# An antibody Fv against a Lysobacter DUF4440 protein

A loop glutamate of the target, a DUF4440 domain-containing protein from Lysobacter, meets all three VH CDRs of the starting antibody. Nearby, a helix and strands bearing aromatic side chains face VL. All structures and outcomes here are computed predictions, untested by experiment.

Target: MLAAVLALLSTACGRDPPEQRLRDSVTQFQAAIEQRDAPALQEWLAADFVGPEGLDREGARRLAVGSFLRYRQLGVTVGPLDIAMQPDHATVRFTAALTGGSGRPLPEAARLYEVETGWREEDGDWRMTSARWSAKL

Starting design: VH: QVQLVQSGAEVKKPGASVKVSCKASGYNFITSNIHWVRQAPGQGLEWMGRILVRDGETKYAPRLQDRVTMTRDTSTSTVYMELSSLRSEDTAVYYCARFVYLGDVYWGQGTTVTVSS VL: DVVMTQSPLSLPVTLGQPASISCKSSQSLVAFLGFIGLNWFQQRPGQSPRRLIYWASTRDSGVPDRFSGSGSGTDFTLKISRVEAEDVGVYYCMQNAQTPATFGQGTRLEIK

Here is the predicted structure of the unmutated complex.
Amino acid sequence: MLAAVLALLSTACGRDPPEQRLRDSVTQFQAAIEQRDAPALQEWLAADFVGPEGLDREGARRLAVGSFLRYRQLGVTVGPLDIAMQPDHATVRFTAALTGGSGRPLPEAARLYEVETGWREEDGDWRMTSARWSAKL
Amino acid sequence: QVQLVQSGAEVKKPGASVKVSCKASGYNFITSNIHWVRQAPGQGLEWMGRILVRDGETKYAPRLQDRVTMTRDTSTSTVYMELSSLRSEDTAVYYCARFVYLGDVYWGQGTTVTVSS
Amino acid sequence: DVVMTQSPLSLPVTLGQPASISCKSSQSLVAFLGFIGLNWFQQRPGQSPRRLIYWASTRDSGVPDRFSGSGSGTDFTLKISRVEAEDVGVYYCMQNAQTPATFGQGTRLEIK
């Protein structure tokens, strides 16, 4: 408790390390999914973002909107992050579990994914430059 | 303003090869997912394959994989499709298309390839 | 390969009347997050194809609302509520749920 409070006060005086800011960005991205905030999700993407099969920034927004229309309560649980830091980019790998709420159920094959994202720091903010995912089941 | 401009019509003999170019403009070329689709006279559309420009990764229709090669040149913002060992049934209009998955789709004007002896 | 079968192959329609085109796939087209990898394209005479619908029912940008798509699993329908002269052309369904992507045979829509 006290150490966590002191750490927060320390970061208010200076910037967190790049890796910690990236972990925070992943957390905020996850929260935007659960808040059904497609504009916020899109803002995390770099202008040159490329996802699976050439998914671009606008396509990712459409995927988010379509997903939120299809699933009223979409939850995301993110497993431990495997972060590989480089001087000008980073790779974040993790398992994600998706859950539906009381509405339309998720297909069983759509519930667990291995995810890899690429990130670049732009003017002190991390932006996602790439994403790949594959179903585990 | 996205534009895909293809090379001109070709007349080829059986057994030859053809290489069609597709020059892109009006967007960031490196993000391209370029598909090739052909249409024989009076027939429907046939998917041939696609190339992801960023890393050059290709997937080809199994029927064509032994004869088709797709490449890109980032310095000229151009994608190429080469079809070898041409047969008369390869006579078609060949289209390149930028497929933005879940986004817009942009087509080239088509390139007529005629294979005749 | 996933086989896409359209019917009818020829569709004469009176201006202002509805049109309906069926597309059946040999396999389920359910893909990522349960979205359906089924698309509809229009090819007007002398032009490149244009996408109308993706995800079976979502209209592409700039597509008039007289076009609608429906269906799930293996059975899909494109409807035009009131056919206009500019709608003349060939309509294709296309699946991109599996590689290779495959097209239906096409439905030629004509004004009678």

Numbering is sequential along each chain. Antibody residues are marked VH or VL, and unmarked residues belong to the target. Each variant is made from, and compared with, the baseline, meaning the best design so far.

## CDR-H3 and its neighbours

VH L102 rests against L63 on the target helix. What does VH L102R do?

Predicted binding is greatly reduced, and the variant has no reliable pose. Arginine probably suits this spot poorly because it brings a positive charge to a nonpolar contact beside R62. The baseline stays.

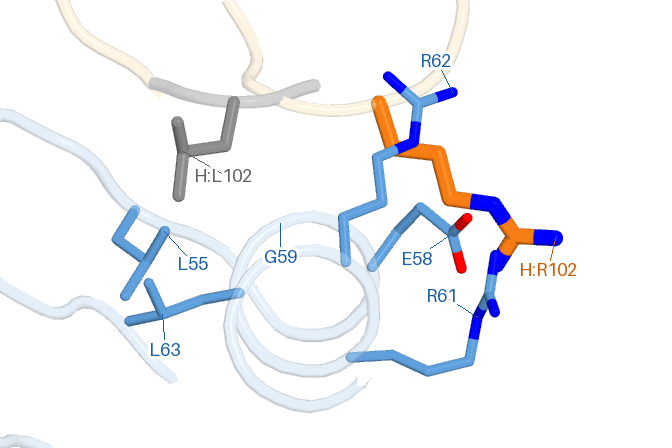
VH L102R is laid onto the baseline pose near R62 and L63, with the old side chain gray, the new one orange and target residues blue. Only one of the repeated predictions is pictured each time, with dashes for its possible hydrogen bonds; some don't hold up in repeat predictions, and the text doesn't count them.

VH D104 forms a salt bridge with R62, while VL F32 lies against L63, Y113 and W133. How do VH D104Q and VL F32M fare together?

The pair is predicted to be severely damaging and is dropped. No dependable pose emerges. Losing the charge pair, the aromatic ring or both could be responsible.

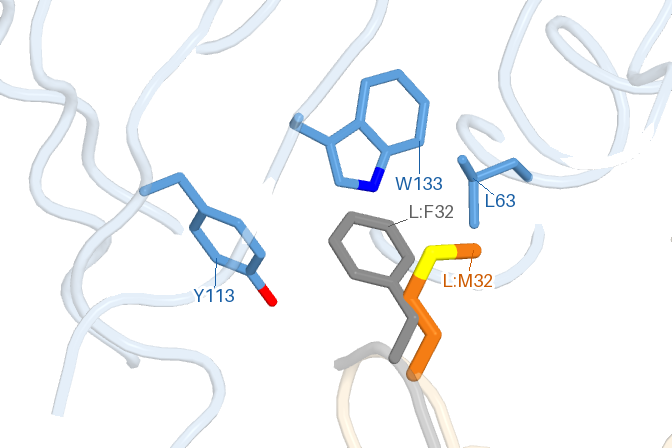
VL F32M is shown with L63, Y113 and W133.

VH R50 pairs with the loop glutamate, E53, and VH Y101 touches E53 and L55. What follows from VH R50N with VH Y101N?

The predicted effect is negative, so neither is kept. The binding mode is uncertain, but short, neutral asparagines plausibly replace neither the arginine's charge nor the ring's broad surface. Their separate costs are unknown.

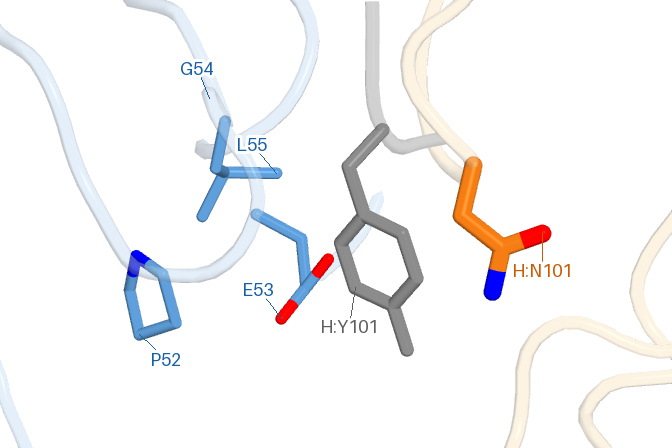
VH Y101N appears beside the target loop from P52 to L55.

## CDR-H2 and CDR-L1

VH R54 forms a salt bridge with D48, hydrogen-bonds to the backbones of D48 and T129, and leans on V50. What happens with VH R54Y?

It is predicted to be tolerated, with no gain, and the baseline stands. Tyrosine retains only the V50 contact. Elsewhere, VH N28 reaches D48, VH Y101 reaches P52 and VL T99 hydrogen-bonds to E53, while VH L52, VH K59 and VH V100 lose contacts. The gains may offset the losses.

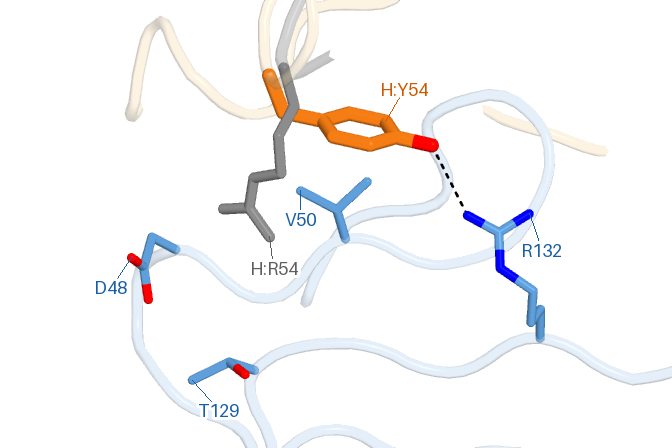
VH R54Y is shown with D48, V50, T129 and R132.

VL F35 lies along the helix at L63, G66, S67 and R70. How does VL F35L compare?

Predicted binding is essentially unchanged, and phenylalanine stays. Leucine misses R70 but covers the rest, and VL L33 gains a backbone hydrogen bond to S67 amid other shifts. A smaller hydrophobic side chain seems sufficient here.

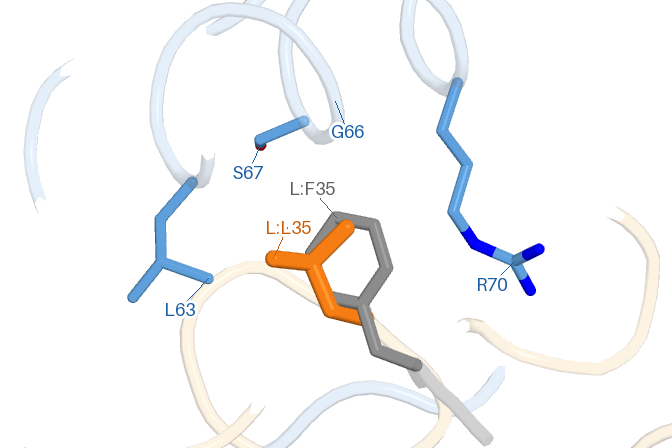
VL F35L appears with L63, G66, S67 and R70.

The backbone of VL G34 hydrogen-bonds to R70. What is the effect of VL G34Q?

The variant is predicted to bind more weakly and is set aside. It cannot be placed with confidence, so contacts offer no explanation. Glutamine may fit this part of the loop poorly.

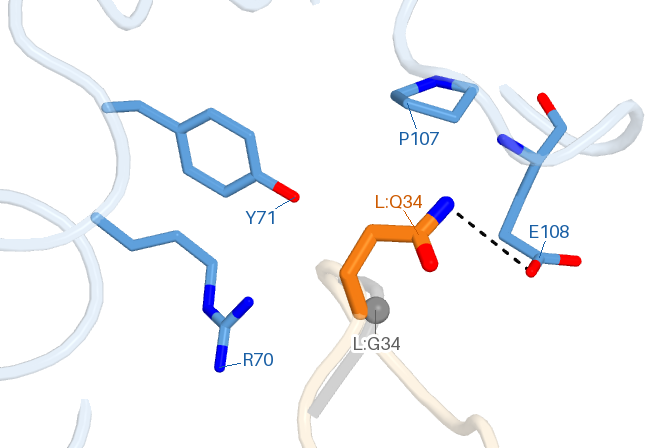
VL G34Q is shown near R70, Y71, P107 and E108.

## Around the target's glutamate loop

VH N33 touches E53 and G54 and hydrogen-bonds to the E53 backbone. What does VH N33A bring?

Predicted binding is improved, and this becomes the baseline. Alanine only grazes E53 and G54. A hydrogen bond must repay the cost of stripping water from its partners, so asparagine's may be worth little, or its bulk may crowd the loop.

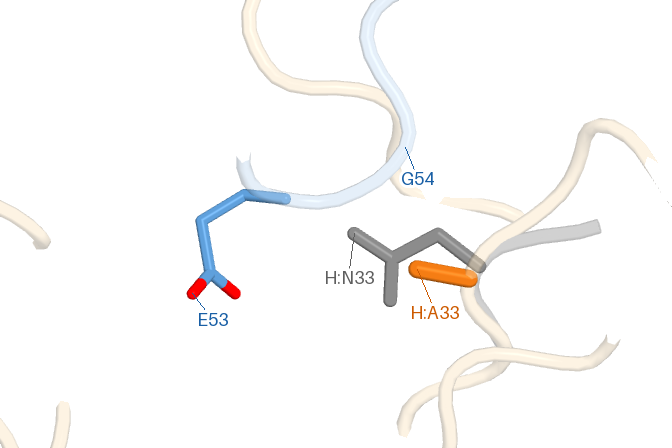
VH N33A appears beside E53 and G54.

VH F99 makes no consistent contact with the target. Does VH F99L matter?

The mutation is predicted to be advantageous and is carried forward. Leucine scarcely reaches E53, so direct contact does not explain the gain. It may instead alter how CDR-H3 settles.

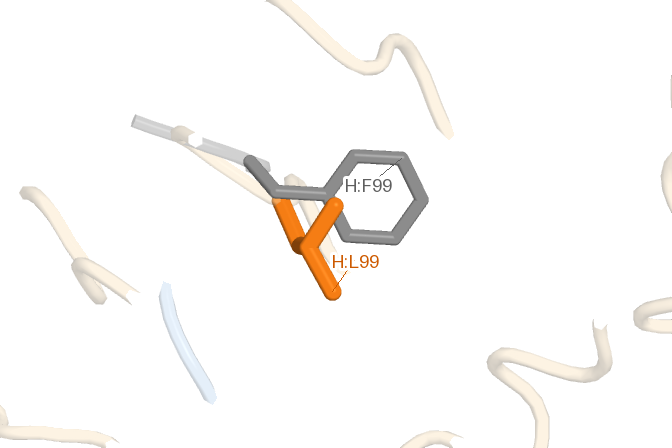
VH F99L is shown with no target residue close enough to draw.

VH Y101 now sits against E53, and their backbones share a hydrogen bond. What comes of removing its hydroxyl with VH Y101F?

On this baseline the predicted effect is negative, and tyrosine stays. Phenylalanine holds no stable target contact. Because even the backbone bond disappears, the loop's position may be changing.

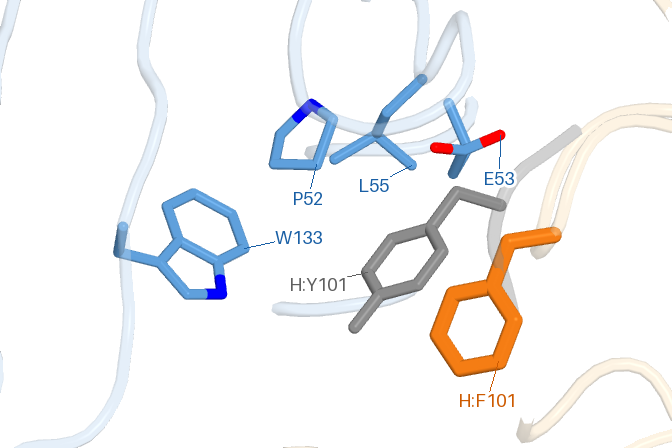
VH Y101F appears with P52, E53, L55 and W133.

VH R54 still touches V50 and holds D48 by both charge and backbone. How does VH R54K fare?

Predicted binding is reduced, so arginine remains. Lysine keeps V50 and hydrogen-bonds to the T129 backbone but releases D48. Across the interface, VL L33 trades its Y71 bond for contact with L63, and VL F35 loses L63 and G66. Since tyrosine is tolerated without the salt bridge, these wider shifts or the loss of a flat side-chain group may matter more than charge.

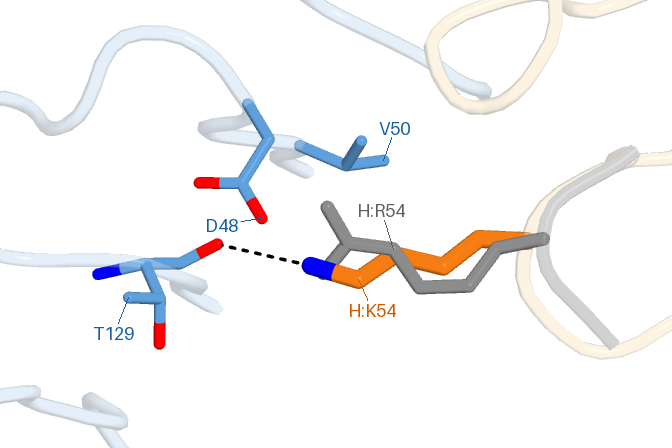
VH R54K is shown with D48, V50 and T129.

VH R50 forms its salt bridge with E53, and VL F32 contacts Y113 and W133. What if VH R50Y and VL F32Y are combined?

This variant is predicted to bind far more weakly, lacks a trustworthy pose and is discarded. E53 may miss its charged partner, or a hydroxyl may sit badly against the aromatic patch. Neither mutation can be blamed individually.

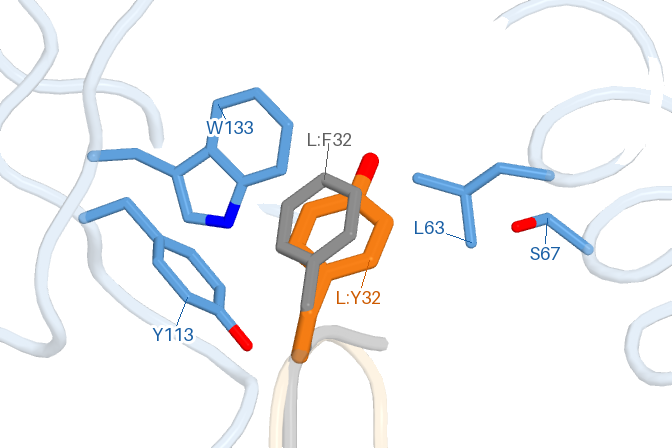
VL F32Y appears among L63, S67, Y113 and W133.

VH S32 only brushes G54. What does VH S32A change?

It is predicted to be damaging and is not kept. Alanine has no lasting target contact, although VL L33 gains a backbone hydrogen bond to R70. The contacts leave the loss unexplained; perhaps the serine hydroxyl supports CDR-H1.

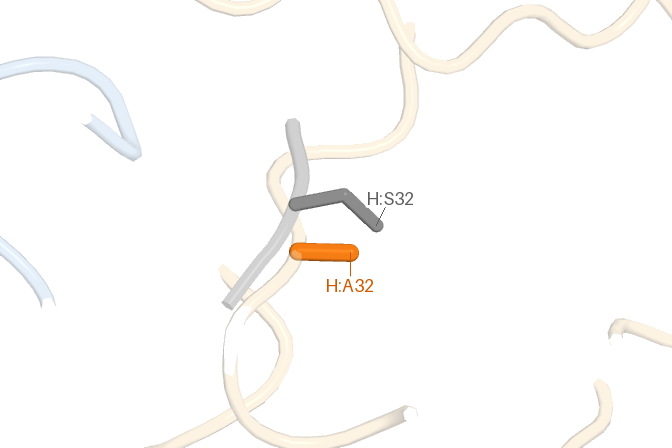
VH S32A is shown with no target residue within drawing range.

## CDR-H3 and the flanking CDR1 loops

VH G103 has no side chain and no persistent target contact. What results from VH G103L?

The predicted effect is positive, and the mutation joins the baseline. Leucine settles against G59, R62 and L63, probably filling unused space along the helix. VH L102 gives up L63, while smaller rearrangements include VH T31 moving from D48 to D56.

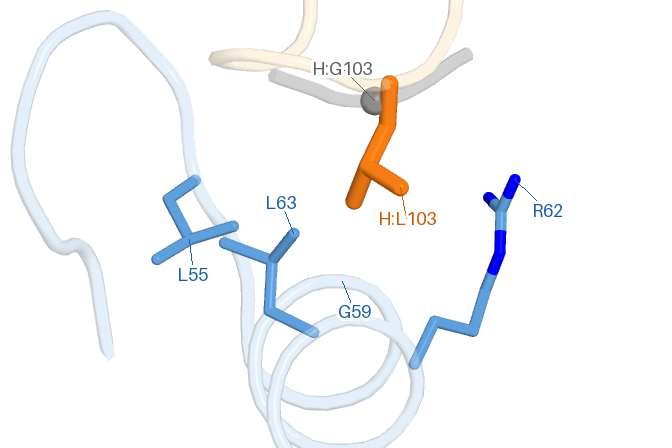
VH G103L appears with L55, G59, R62 and L63.

VH V100 now rests on L55. How does the polar substitution VH V100N perform?

Predicted binding is reduced, and valine stays. Asparagine hydrogen-bonds to both the side chain and the backbone of D56 but leaves L55. The new bonds apparently fail to repay the lost hydrophobic contact and the cost of burying an amide.

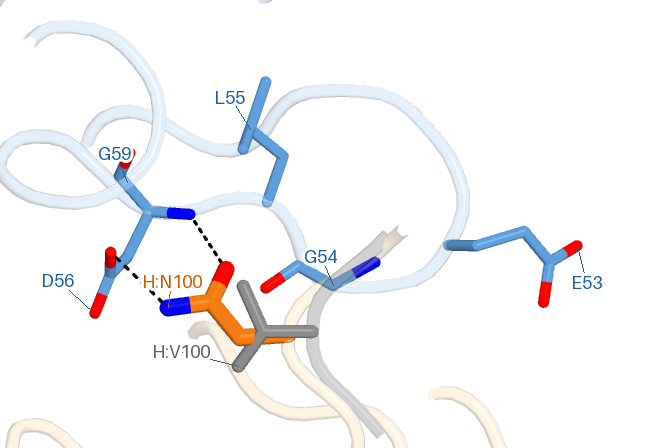
VH V100N is shown with E53, G54, L55, D56 and G59.

VH L99 lightly touches E53 and G54, and VL G34 retains its backbone bond to R70. What do VH L99H and VL G34D do together?

The pair is predicted to be tolerated without benefit, leaving the baseline in place. Histidine stays as marginal as leucine, while aspartate exchanges the R70 bond for a hydrogen bond to Y71 and a salt bridge with R111. Both mutations may be neutral, or their effects may cancel.

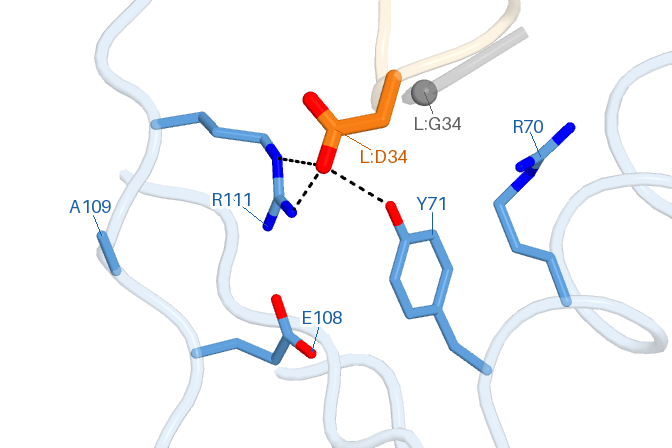
VL G34D appears near R70, Y71 and R111.

VH N28 skims A47 and D48, while VH Y101 contacts P52 and E53 and bonds to the E53 backbone. What about VH N28I with VH Y101F?

The variant is predicted to bind more tightly and becomes the baseline. Isoleucine lies against A47. Phenylalanine keeps the tyrosine's contacts and adds L55, L63 and W133, a hydrophobic setting suited to a ring without a hydroxyl. Given the earlier result for VH Y101F alone, either VH I28 supplies the gain or the changed surroundings, including VH L103, help the ring fit.

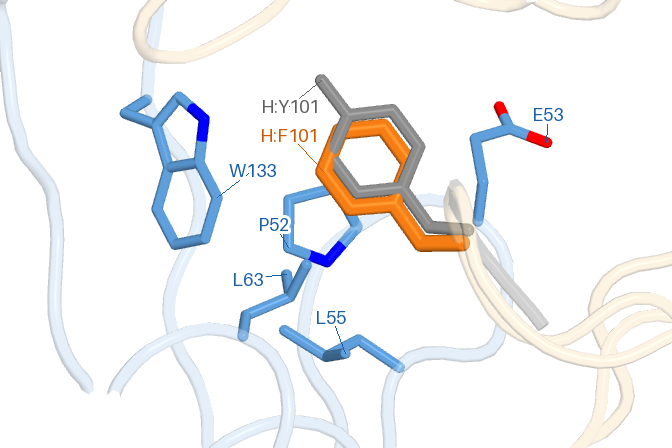
VH Y101F is shown among P52, E53, L55, L63 and W133.

## The whole interface

The best design carries VH N28I, VH N33A, VH F99L, VH Y101F and VH G103L, with VL unchanged. Its interface is modelled with confidence, and it is predicted to bind far more tightly than the start.

Final design: VH: QVQLVQSGAEVKKPGASVKVSCKASGYIFITSAIHWVRQAPGQGLEWMGRILVRDGETKYAPRLQDRVTMTRDTSTSTVYMELSSLRSEDTAVYYCARLVFLLDVYWGQGTTVTVSS VL: DVVMTQSPLSLPVTLGQPASISCKSSQSLVAFLGFIGLNWFQQRPGQSPRRLIYWASTRDSGVPDRFSGSGSGTDFTLKISRVEAEDVGVYYCMQNAQTPATFGQGTRLEIK

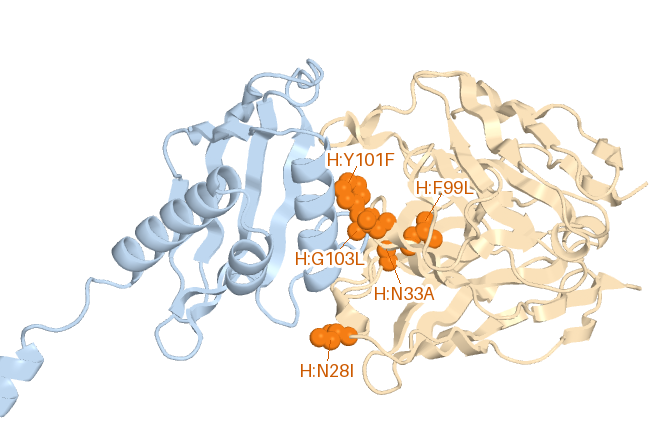
The final complex shows the target in pale blue and the antibody in pale orange, with side chains that differ from the start as orange spheres.

The predictions favor a hydrophobic centre: VH V100 on L55, VH L103 on the helix and, in this combination, VH F101 reaching L63 and W133. VL F32 covers Y113 and W133, while VL W55 and either phenylalanine or leucine at VL position 35 cover the helix. Around this centre, the best design keeps salt bridges from VH R50 to E53, VH R54 to D48, VH R98 to D56 and VH D104 to R62, though tyrosine is tolerated at VH position 54.

Near the glutamate loop, the predictions prefer small VH A33 beside VH S32, and leucine over phenylalanine at VH position 99. They disfavor arginine at VH position 102, asparagine at VH position 100, lysine at VH position 54, glutamine at VL position 34, and paired mutations that remove a salt bridge while altering an aromatic contact.